# Shaping a minibinder against an EthD family reductase

The target is an EthD family reductase from Rhodoligotrophos appendicifer, or possibly one domain of that protein. Its binding site combines an exposed β-strand edge with a neighbouring helical stretch and the loop between them.

Target sequence: MIVLCAYYKGTVAPENREAFDDYVLNVHLPLVATWPRLKGLRLLKNDLQPYLGEAPQYYQCFQLFYDSQADLDASLDSEEREETKRISIADRPKFKNLFEGEVLHMVFDITSFDCKDAKLAA

Starting minibinder, 65 residues long: VRIKYSPSEKGTFILYYSSSGKAYLEIRFASDEIQEIYKKLAKKYIKGEITLIELVEEYFEEVEQ

Predicted structure:
Amino acid sequence: MIVLCAYYKGTVAPENREAFDDYVLNVHLPLVATWPRLKGLRLLKNDLQPYLGEAPQYYQCFQLFYDSQADLDASLDSEEREETKRISIADRPKFKNLFEGEVLHMVFDITSFDCKDAKLAA
Amino acid sequence: VRIKYSPSEKGTFILYYSSSGKAYLEIRFASDEIQEIYKKLAKKYIKGEITLIELVEEYFEEVEQ
Repeated sequence: MIVLCAYYKGTVAPENREAFDDYVLNVHLPLVATWPRLKGLRLLKNDLQPYLGEAPQYYQCFQLFYDSQADLDASLDSEEREETKRISIADRPKFKNLFEGEVLHMVFDITSFDCKDAKLAA
Repeated sequence: VRIKYSPSEKGTFILYYSSSGKAYLEIRFASDEIQEIYKKLAKKYIKGEITLIELVEEYFEEVEQ
């Protein structure tokens, strides 16, 4: 299994957070959930509390789970993804324009490891 | 305020929105066929024909049949 992460590195001004978060939950992620071959979708929200003395650098992350790289590639090449992009651009004033920063995309392989009994887990 | 979700062996649809403004979303589809149920309802939702709550309720009913 693999995960595509969209890291939102930056911030949303406090007065815009309700509108931004509502758009993400009510419009953007419901559209992402239509992408073919998608096995799971998870929203990670930062609690915006300092950690180890500093404010967090990331506002949120989307996690898109797929069984394989081929499934991810097919999903990203889909009509559903193109439609999500078109709607996102049209809605830019209430979505992307409210975000101050950049979005970083990374793909990770998922490996689970049982740390309780490594002798049995091997 | 939270929105109801339905864990099942065919998939998970979890949406949580607290009065403190914290949001949680996790969706899992057990198969492409289960996702097609979601897609059909999502099209109605995007057109404004049903609410998000109605989408989740109808999805759960169809998945559990």

All structures and binding effects described here are computed predictions, not experimental measurements.

In the starting design, binder residues L25, I27 and F29, on the third strand, form backbone hydrogen bonds with target L43, L41 and K39, respectively. The binder's first helix lies against target P30, A33 and T34. Each variant is made from the running best, initially this design, and substitutions always refer to the binder.

## The second strand and first helix

Will S6A/L15F let the binder engage the target more strongly? No, it is predicted to bind about as strongly. Loop position 6 makes no lasting target contact with either side chain. On the second strand, phenylalanine 15 rests against target L25 as leucine does, so the larger ring finds no new partner. The starting design stays.

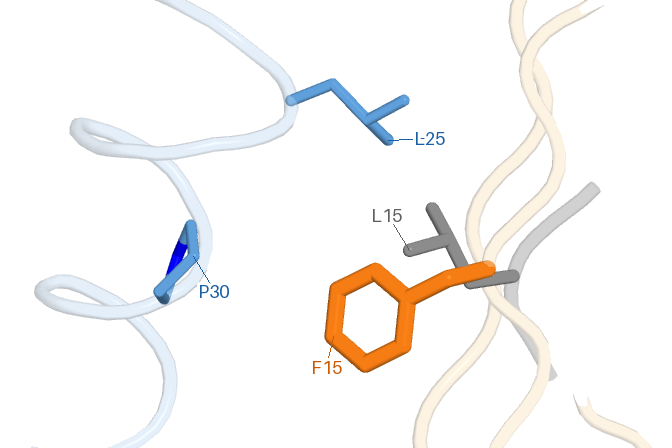
L15F beside target L25 and P30, with the old side chain in gray, the new one in orange and target residues in blue. In every panel, a dashed line is a polar contact in that particular model; the discussion ignores those that don't recur across predictions.

Does A42Y damage the interface? No, it is predicted to benefit binding. Alanine 42, on the binder's first helix, only grazes target T34, whereas tyrosine lies against P30, L31 and T34. Covering this largely nonpolar patch probably outweighs the loss of packing between binder F29 and target A33, and between binder I46 and target L31. This variant becomes the running best.

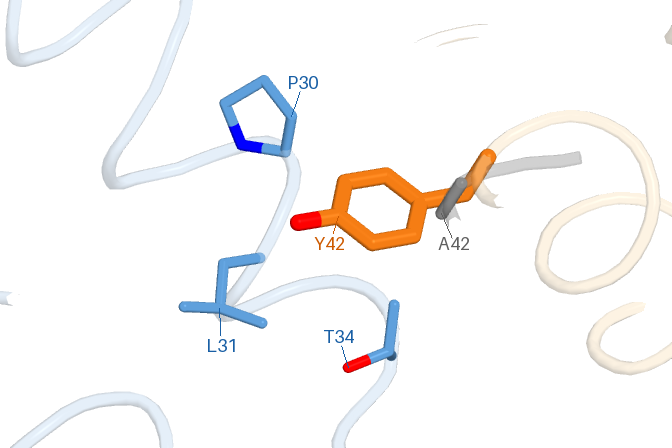
A42Y beside target P30, L31 and T34.

## The paired strand and its neighbours

Would the L25F/E26D variant bind better or worse than the running best? Far worse, by prediction. In the running best, binder L25 touches target L25 and L41, while binder E26 forms a salt bridge with target R42. The variant cannot be placed reliably on the target, and this comparison alone cannot separate the two substitutions.

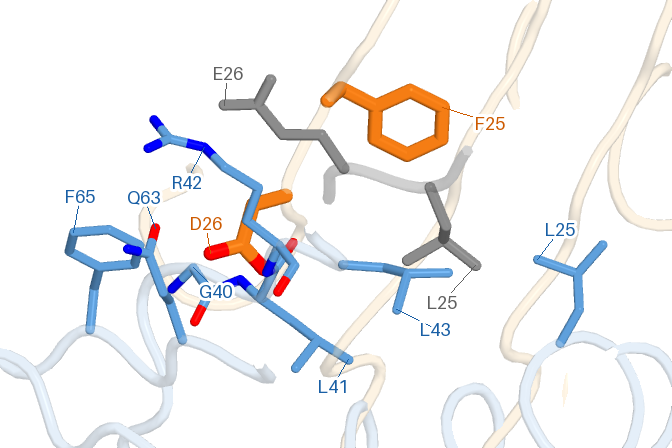
L25F/E26D overlaid on the earlier pose, near target L25, L41, R42 and L43.

Should E26D alone go into the affinity-maturation round? No, it is predicted to undermine binding severely, and no dependable bound arrangement emerges. Aspartate keeps the negative charge but is one methylene shorter than glutamate, which suggests that reach toward target R42 matters at this strand position.

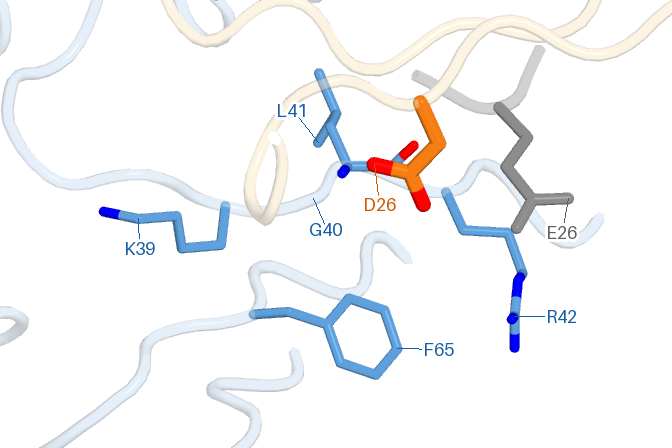
E26D overlaid on the earlier pose, near target R42 and F65.

Is F29A harmful or helpful to the complex? Very harmful in the model, which leaves the binder's placement uncertain. Binder F29 pairs with target K39 through its backbone, a bond alanine could also make, so that contact does not explain the result. The ring may help support the end of the binder's strand.

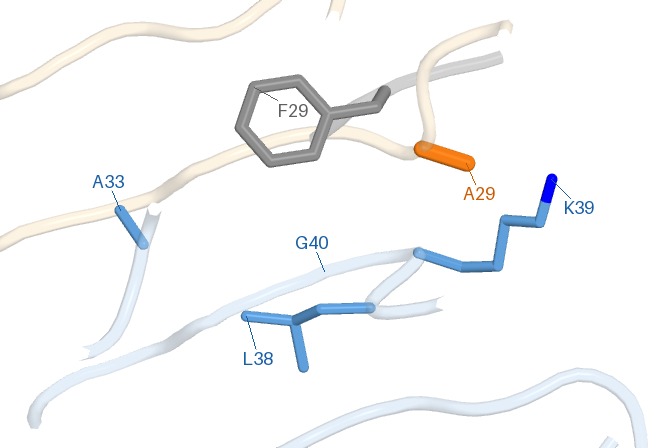
F29A beside target A33, L38 and K39.

Will A23L/Y42A let the binder engage the target more strongly? No, it is expected to bind less strongly. On the third strand, leucine 23 adds target D21, L43 and K45 to alanine's contact with L25, and some packing returns elsewhere. However, alanine 42 gives up target P30 and L31. Undoing the helpful tyrosine probably costs more than any gain supplies.

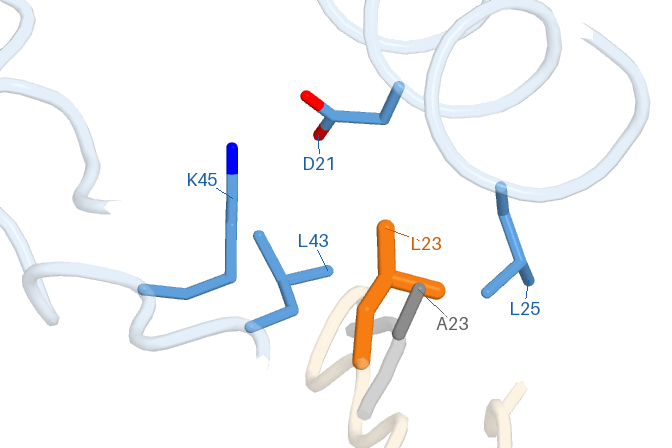
A23L beside target D21, L25, L43 and K45.

Does E26D/I27T damage the interface? Yes, predicted binding suffers greatly, with no convincing complex. Binder I27 pairs with the backbone of target L41, and threonine puts a polar hydroxyl in that hydrophobic neighbourhood. Since E26D is very damaging alone, the threonine's own effect is unknown.

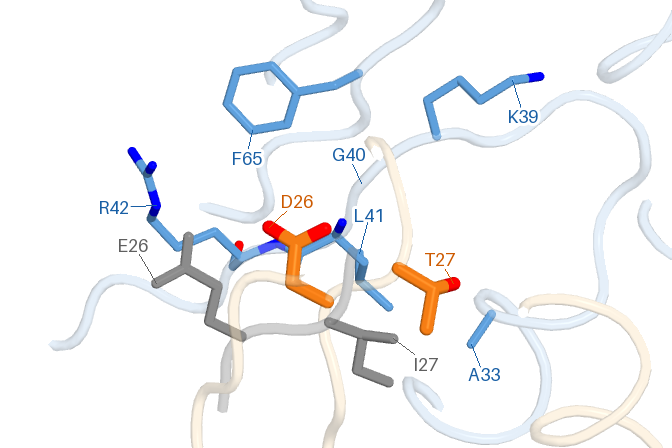
E26D/I27T overlaid on the earlier pose, near target A33, L41 and R42.

## Across the sheet and helix faces

Would the Y17L variant bind better or worse than the running best? Neither; modelled binding is about the same. Tyrosine 17, on the second strand, touches target L25 and hydrogen-bonds to N26, while leucine only brushes L25. Binder L25 also loses contact with target L41. These interactions appear dispensable here, but the substitution is not kept.

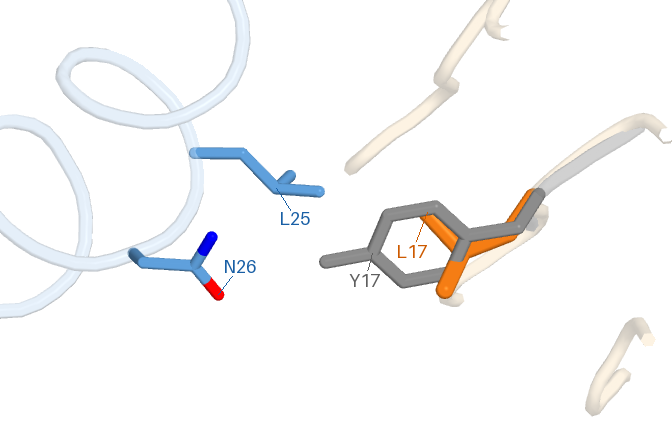
Y17L beside target L25 and N26.

Should Y24F/F29H go into affinity maturation? No, it is predicted to weaken binding greatly. On the third strand, phenylalanine 24 meets target R42, where tyrosine only skims L25 and L43. Histidine 29 keeps the strand pairing and adds a hydrogen bond to the backbone of target A33, but binder D32 loses its salt bridge to target K39. That loss, or the more polar ring at 29, may contribute.

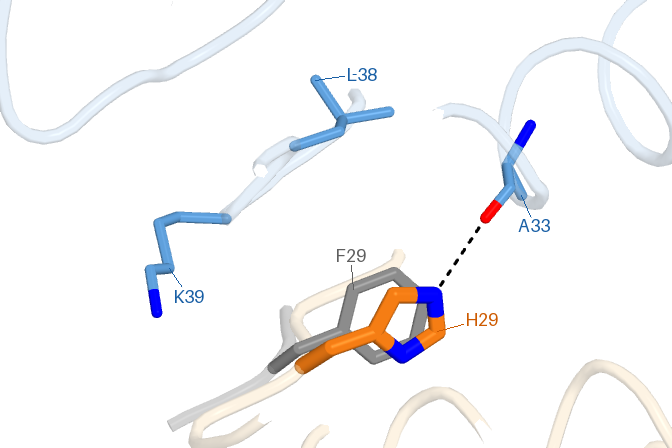
F29H beside target A33, L38 and K39.

Is L25M harmful or helpful? Neither; its computed effect is roughly neutral. Methionine keeps the backbone bond to target L43 and the contact with target L25, while trading L41 for L29 and P30. This looks like an even exchange of hydrophobic contacts, and the running best keeps leucine.

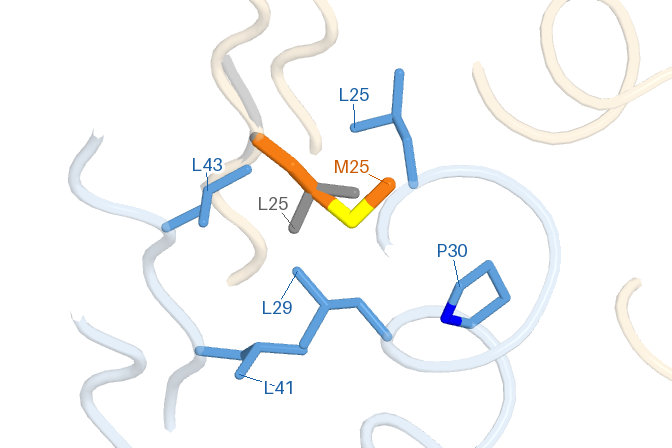
L25M among target L25, L29, P30, L41 and L43.

Will F29M/Y42Q strengthen the binder's hold? No, it is predicted to bind far less strongly, and no reliable pose is found. Both positions exchange aromatic rings for flexible chains. Polar glutamine seems a poor replacement for tyrosine over target P30 and L31, though either substitution could be responsible.

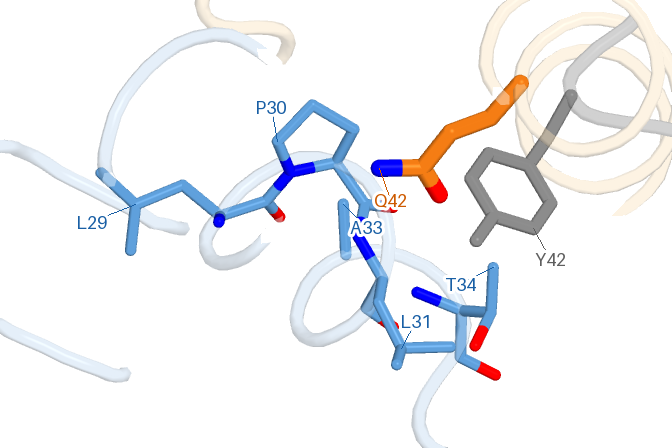
Y42Q overlaid on the earlier pose, near target P30, L31 and T34.

Does I27M/F29Y damage the interface? Yes, binding is expected to suffer. Both strand residues keep their backbone pairing. Methionine adds packing against target A33 and L41, and tyrosine hydrogen-bonds to the backbone of A33, so the contacts do not explain the decline. Losing a strand-favoring branched residue or burying a hydroxyl may carry a cost.

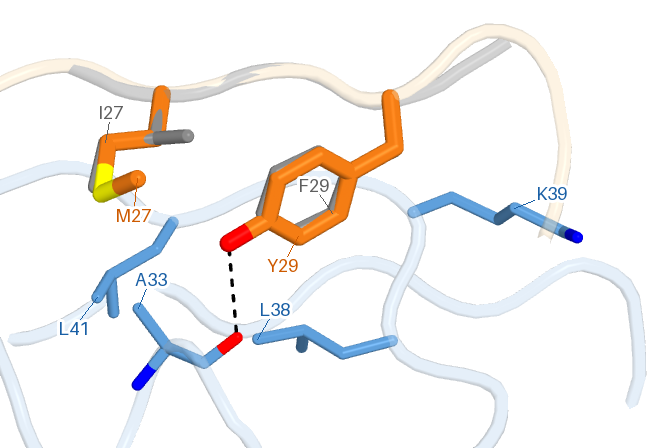
I27M/F29Y beside target A33, L38, K39 and L41.

Would E26D/Y42W bind better or worse than the running best? Far worse in the prediction, with no trustworthy placement. Tryptophan offers a larger ring to the target patch around P30, but it arrives with the aspartate that is already damaging alone. Whether position 42 tolerates tryptophan remains open.

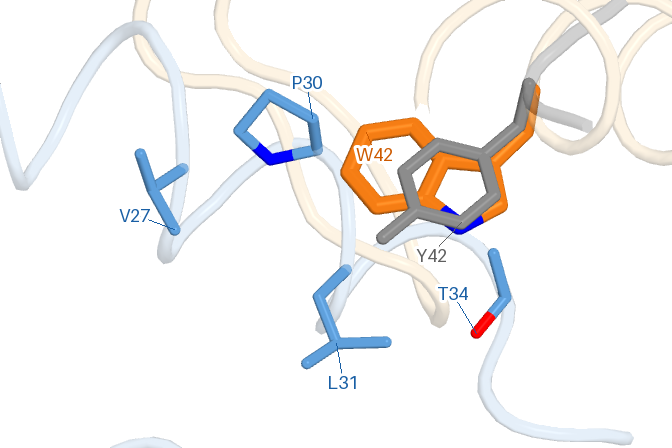
Y42W overlaid on the earlier pose, near target P30, L31 and T34.

Should A23V/L25F go into affinity maturation? Yes, it is predicted to boost binding. Valine 23 reaches target D21 and K45 as well as L25. Phenylalanine 25 keeps leucine's contacts and adds packing against target L29, P30 and L43, while binder F29 now rests on target K39. Fuller coverage of the hydrophobic surface probably helps, although neither substitution is isolated. The result also points to E26D as the problem in L25F/E26D. Both substitutions join A42Y in the running best.

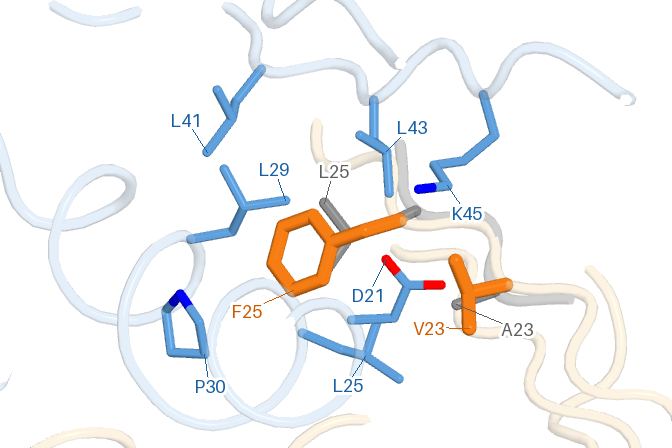
A23V/L25F among target D21, L25, L29, P30, L41, L43 and K45.

## The polar edges of the site

Is Y24A/Q35N harmful or helpful? It is predicted to be very harmful. Glutamine 35, on the first helix, hydrogen-bonds to the backbone of target A33 and W35, which the shorter asparagine scarcely reaches. Position 24 has only slight target contact before and after, though its ring may support the binder's sheet. Binder F29 also loses its packing against target L38 and K39, so several losses could contribute.

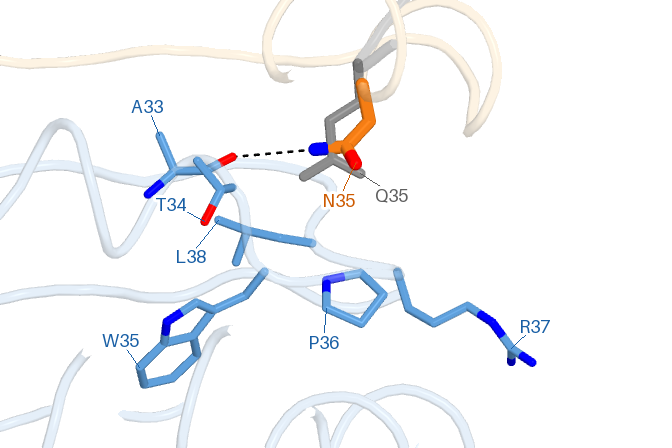
Q35N beside target A33, T34, W35 and L38.

Will F25Y/Q35E let the binder engage more strongly? No, modelled binding is far weaker, and the complex is poorly defined. Tyrosine brings a hydroxyl to the hydrophobic patch around target L29 and L41. Charged glutamate cannot donate hydrogen bonds to backbone carbonyls as glutamine can. Either mismatch could account for the decline.

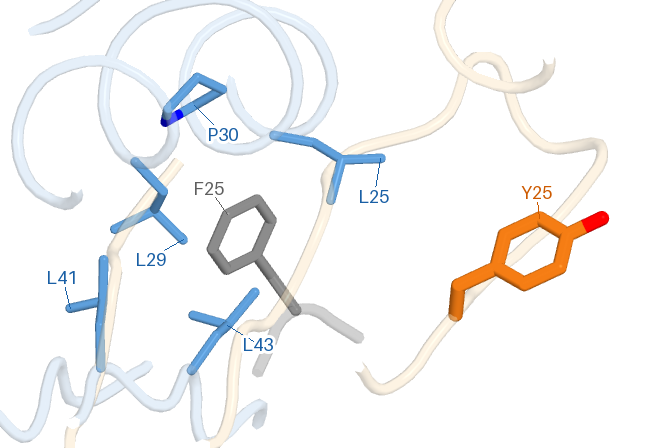
F25Y overlaid on the earlier pose, near target L25, L29, P30, L41 and L43.

Does Y17R/F60M damage the interface? No, binding is expected to benefit. Arginine 17 replaces tyrosine's packing against target L25 with a salt bridge to target D22, although binder K39 loses its bridge to target E80. Position 60, on the second helix, has no lasting target contact in either form. The new charge pair is a plausible cause, but an effect of M60 on the fold cannot be excluded. Both substitutions enter the running best.

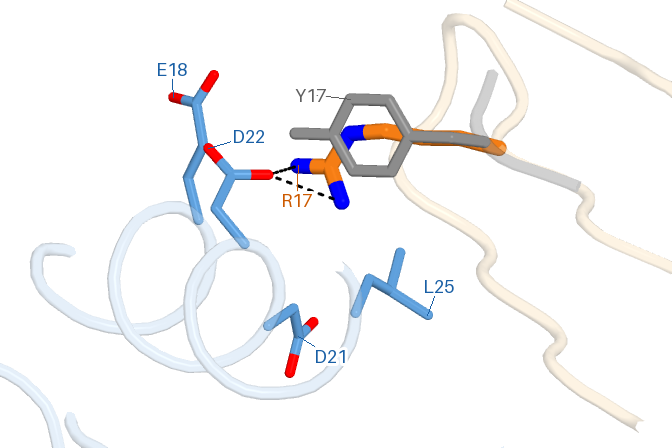
Y17R beside target E18, D21, D22 and L25.

Would Y16V/E26D bind better or worse than the running best? Far worse, by prediction, with no credible bound arrangement. Binder Y16, on the second strand, makes no persistent target contact, while E26 lies against target R42. Shortening E26 could explain the whole decline, leaving valine's effect unresolved.

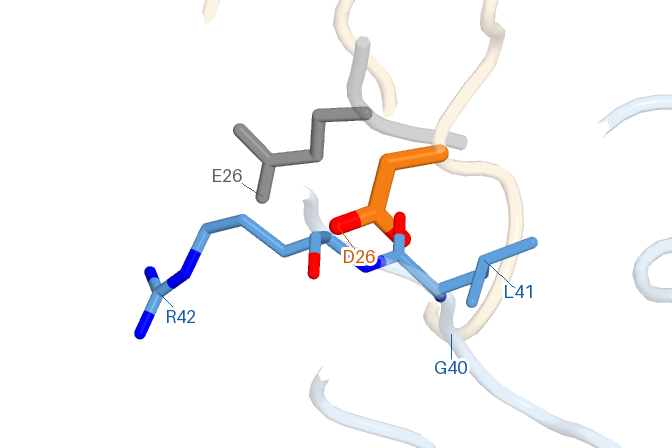
E26D overlaid on the earlier pose, near target G40, L41 and R42.

Should E26D alone go into affinity maturation in this newer background? No, it again sharply undermines predicted binding and leaves the pose uncertain. Here binder E26 rests against target R42 without a salt bridge, so charge pairing seems an incomplete explanation. Aspartate's shorter reach or poorer fit to a β-strand may matter.

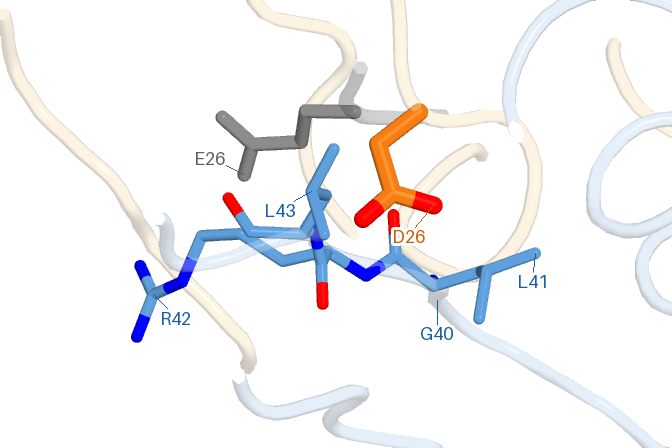
E26D overlaid on the earlier pose, near target L41, R42 and L43.

## What the target wants from a binder

The overall best design carries Y17R/A23V/L25F/A42Y/F60M and is predicted to bind far better than the starting design, with a confidently modelled interface.

Final sequence: VRIKYSPSEKGTFILYRSSSGKVYFEIRFASDEIQEIYKKLYKKYIKGEITLIELVEEYMEEVEQ

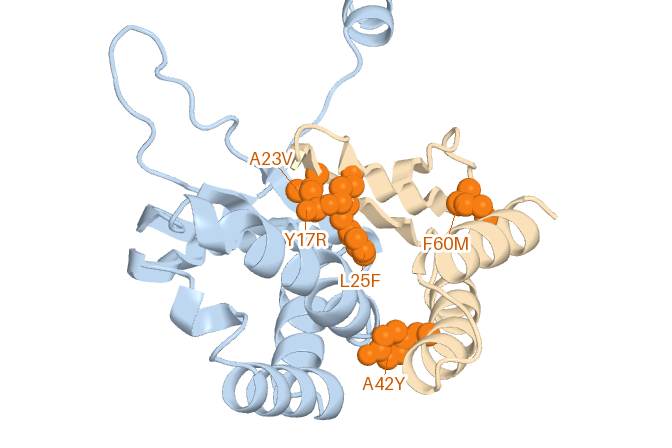
The whole final complex, with the target in pale blue, the binder in pale orange and side chains that differ from the start as orange spheres.

The predictions favor a binder strand that pairs with target K39, L41 and L43 and covers the adjacent hydrophobic surface. On the binder, that means valine 23 together with phenylalanine 25, glutamate 26 alongside target R42, and isoleucine 27 and phenylalanine 29 retained.

On the binder's first helix, they favor tyrosine 42 over target P30, L31 and T34, the only gain traced to a single substitution, and glutamine 35 as a hydrogen-bond donor to the target backbone. At the edges, the best model pairs binder D32 with target R37 and K39, and binder R17, introduced with M60, with target D22.

The clearest substitutions to avoid are E26D and F29A. Every other replacement tried at binder position 29 also fares worse, as do those at 24, 27 and 35, and tyrosine at 25, though all come paired with another substitution. Similar chemistry or extra contacts alone do not ensure better predicted binding: side-chain length, shape and polarity also appear to matter.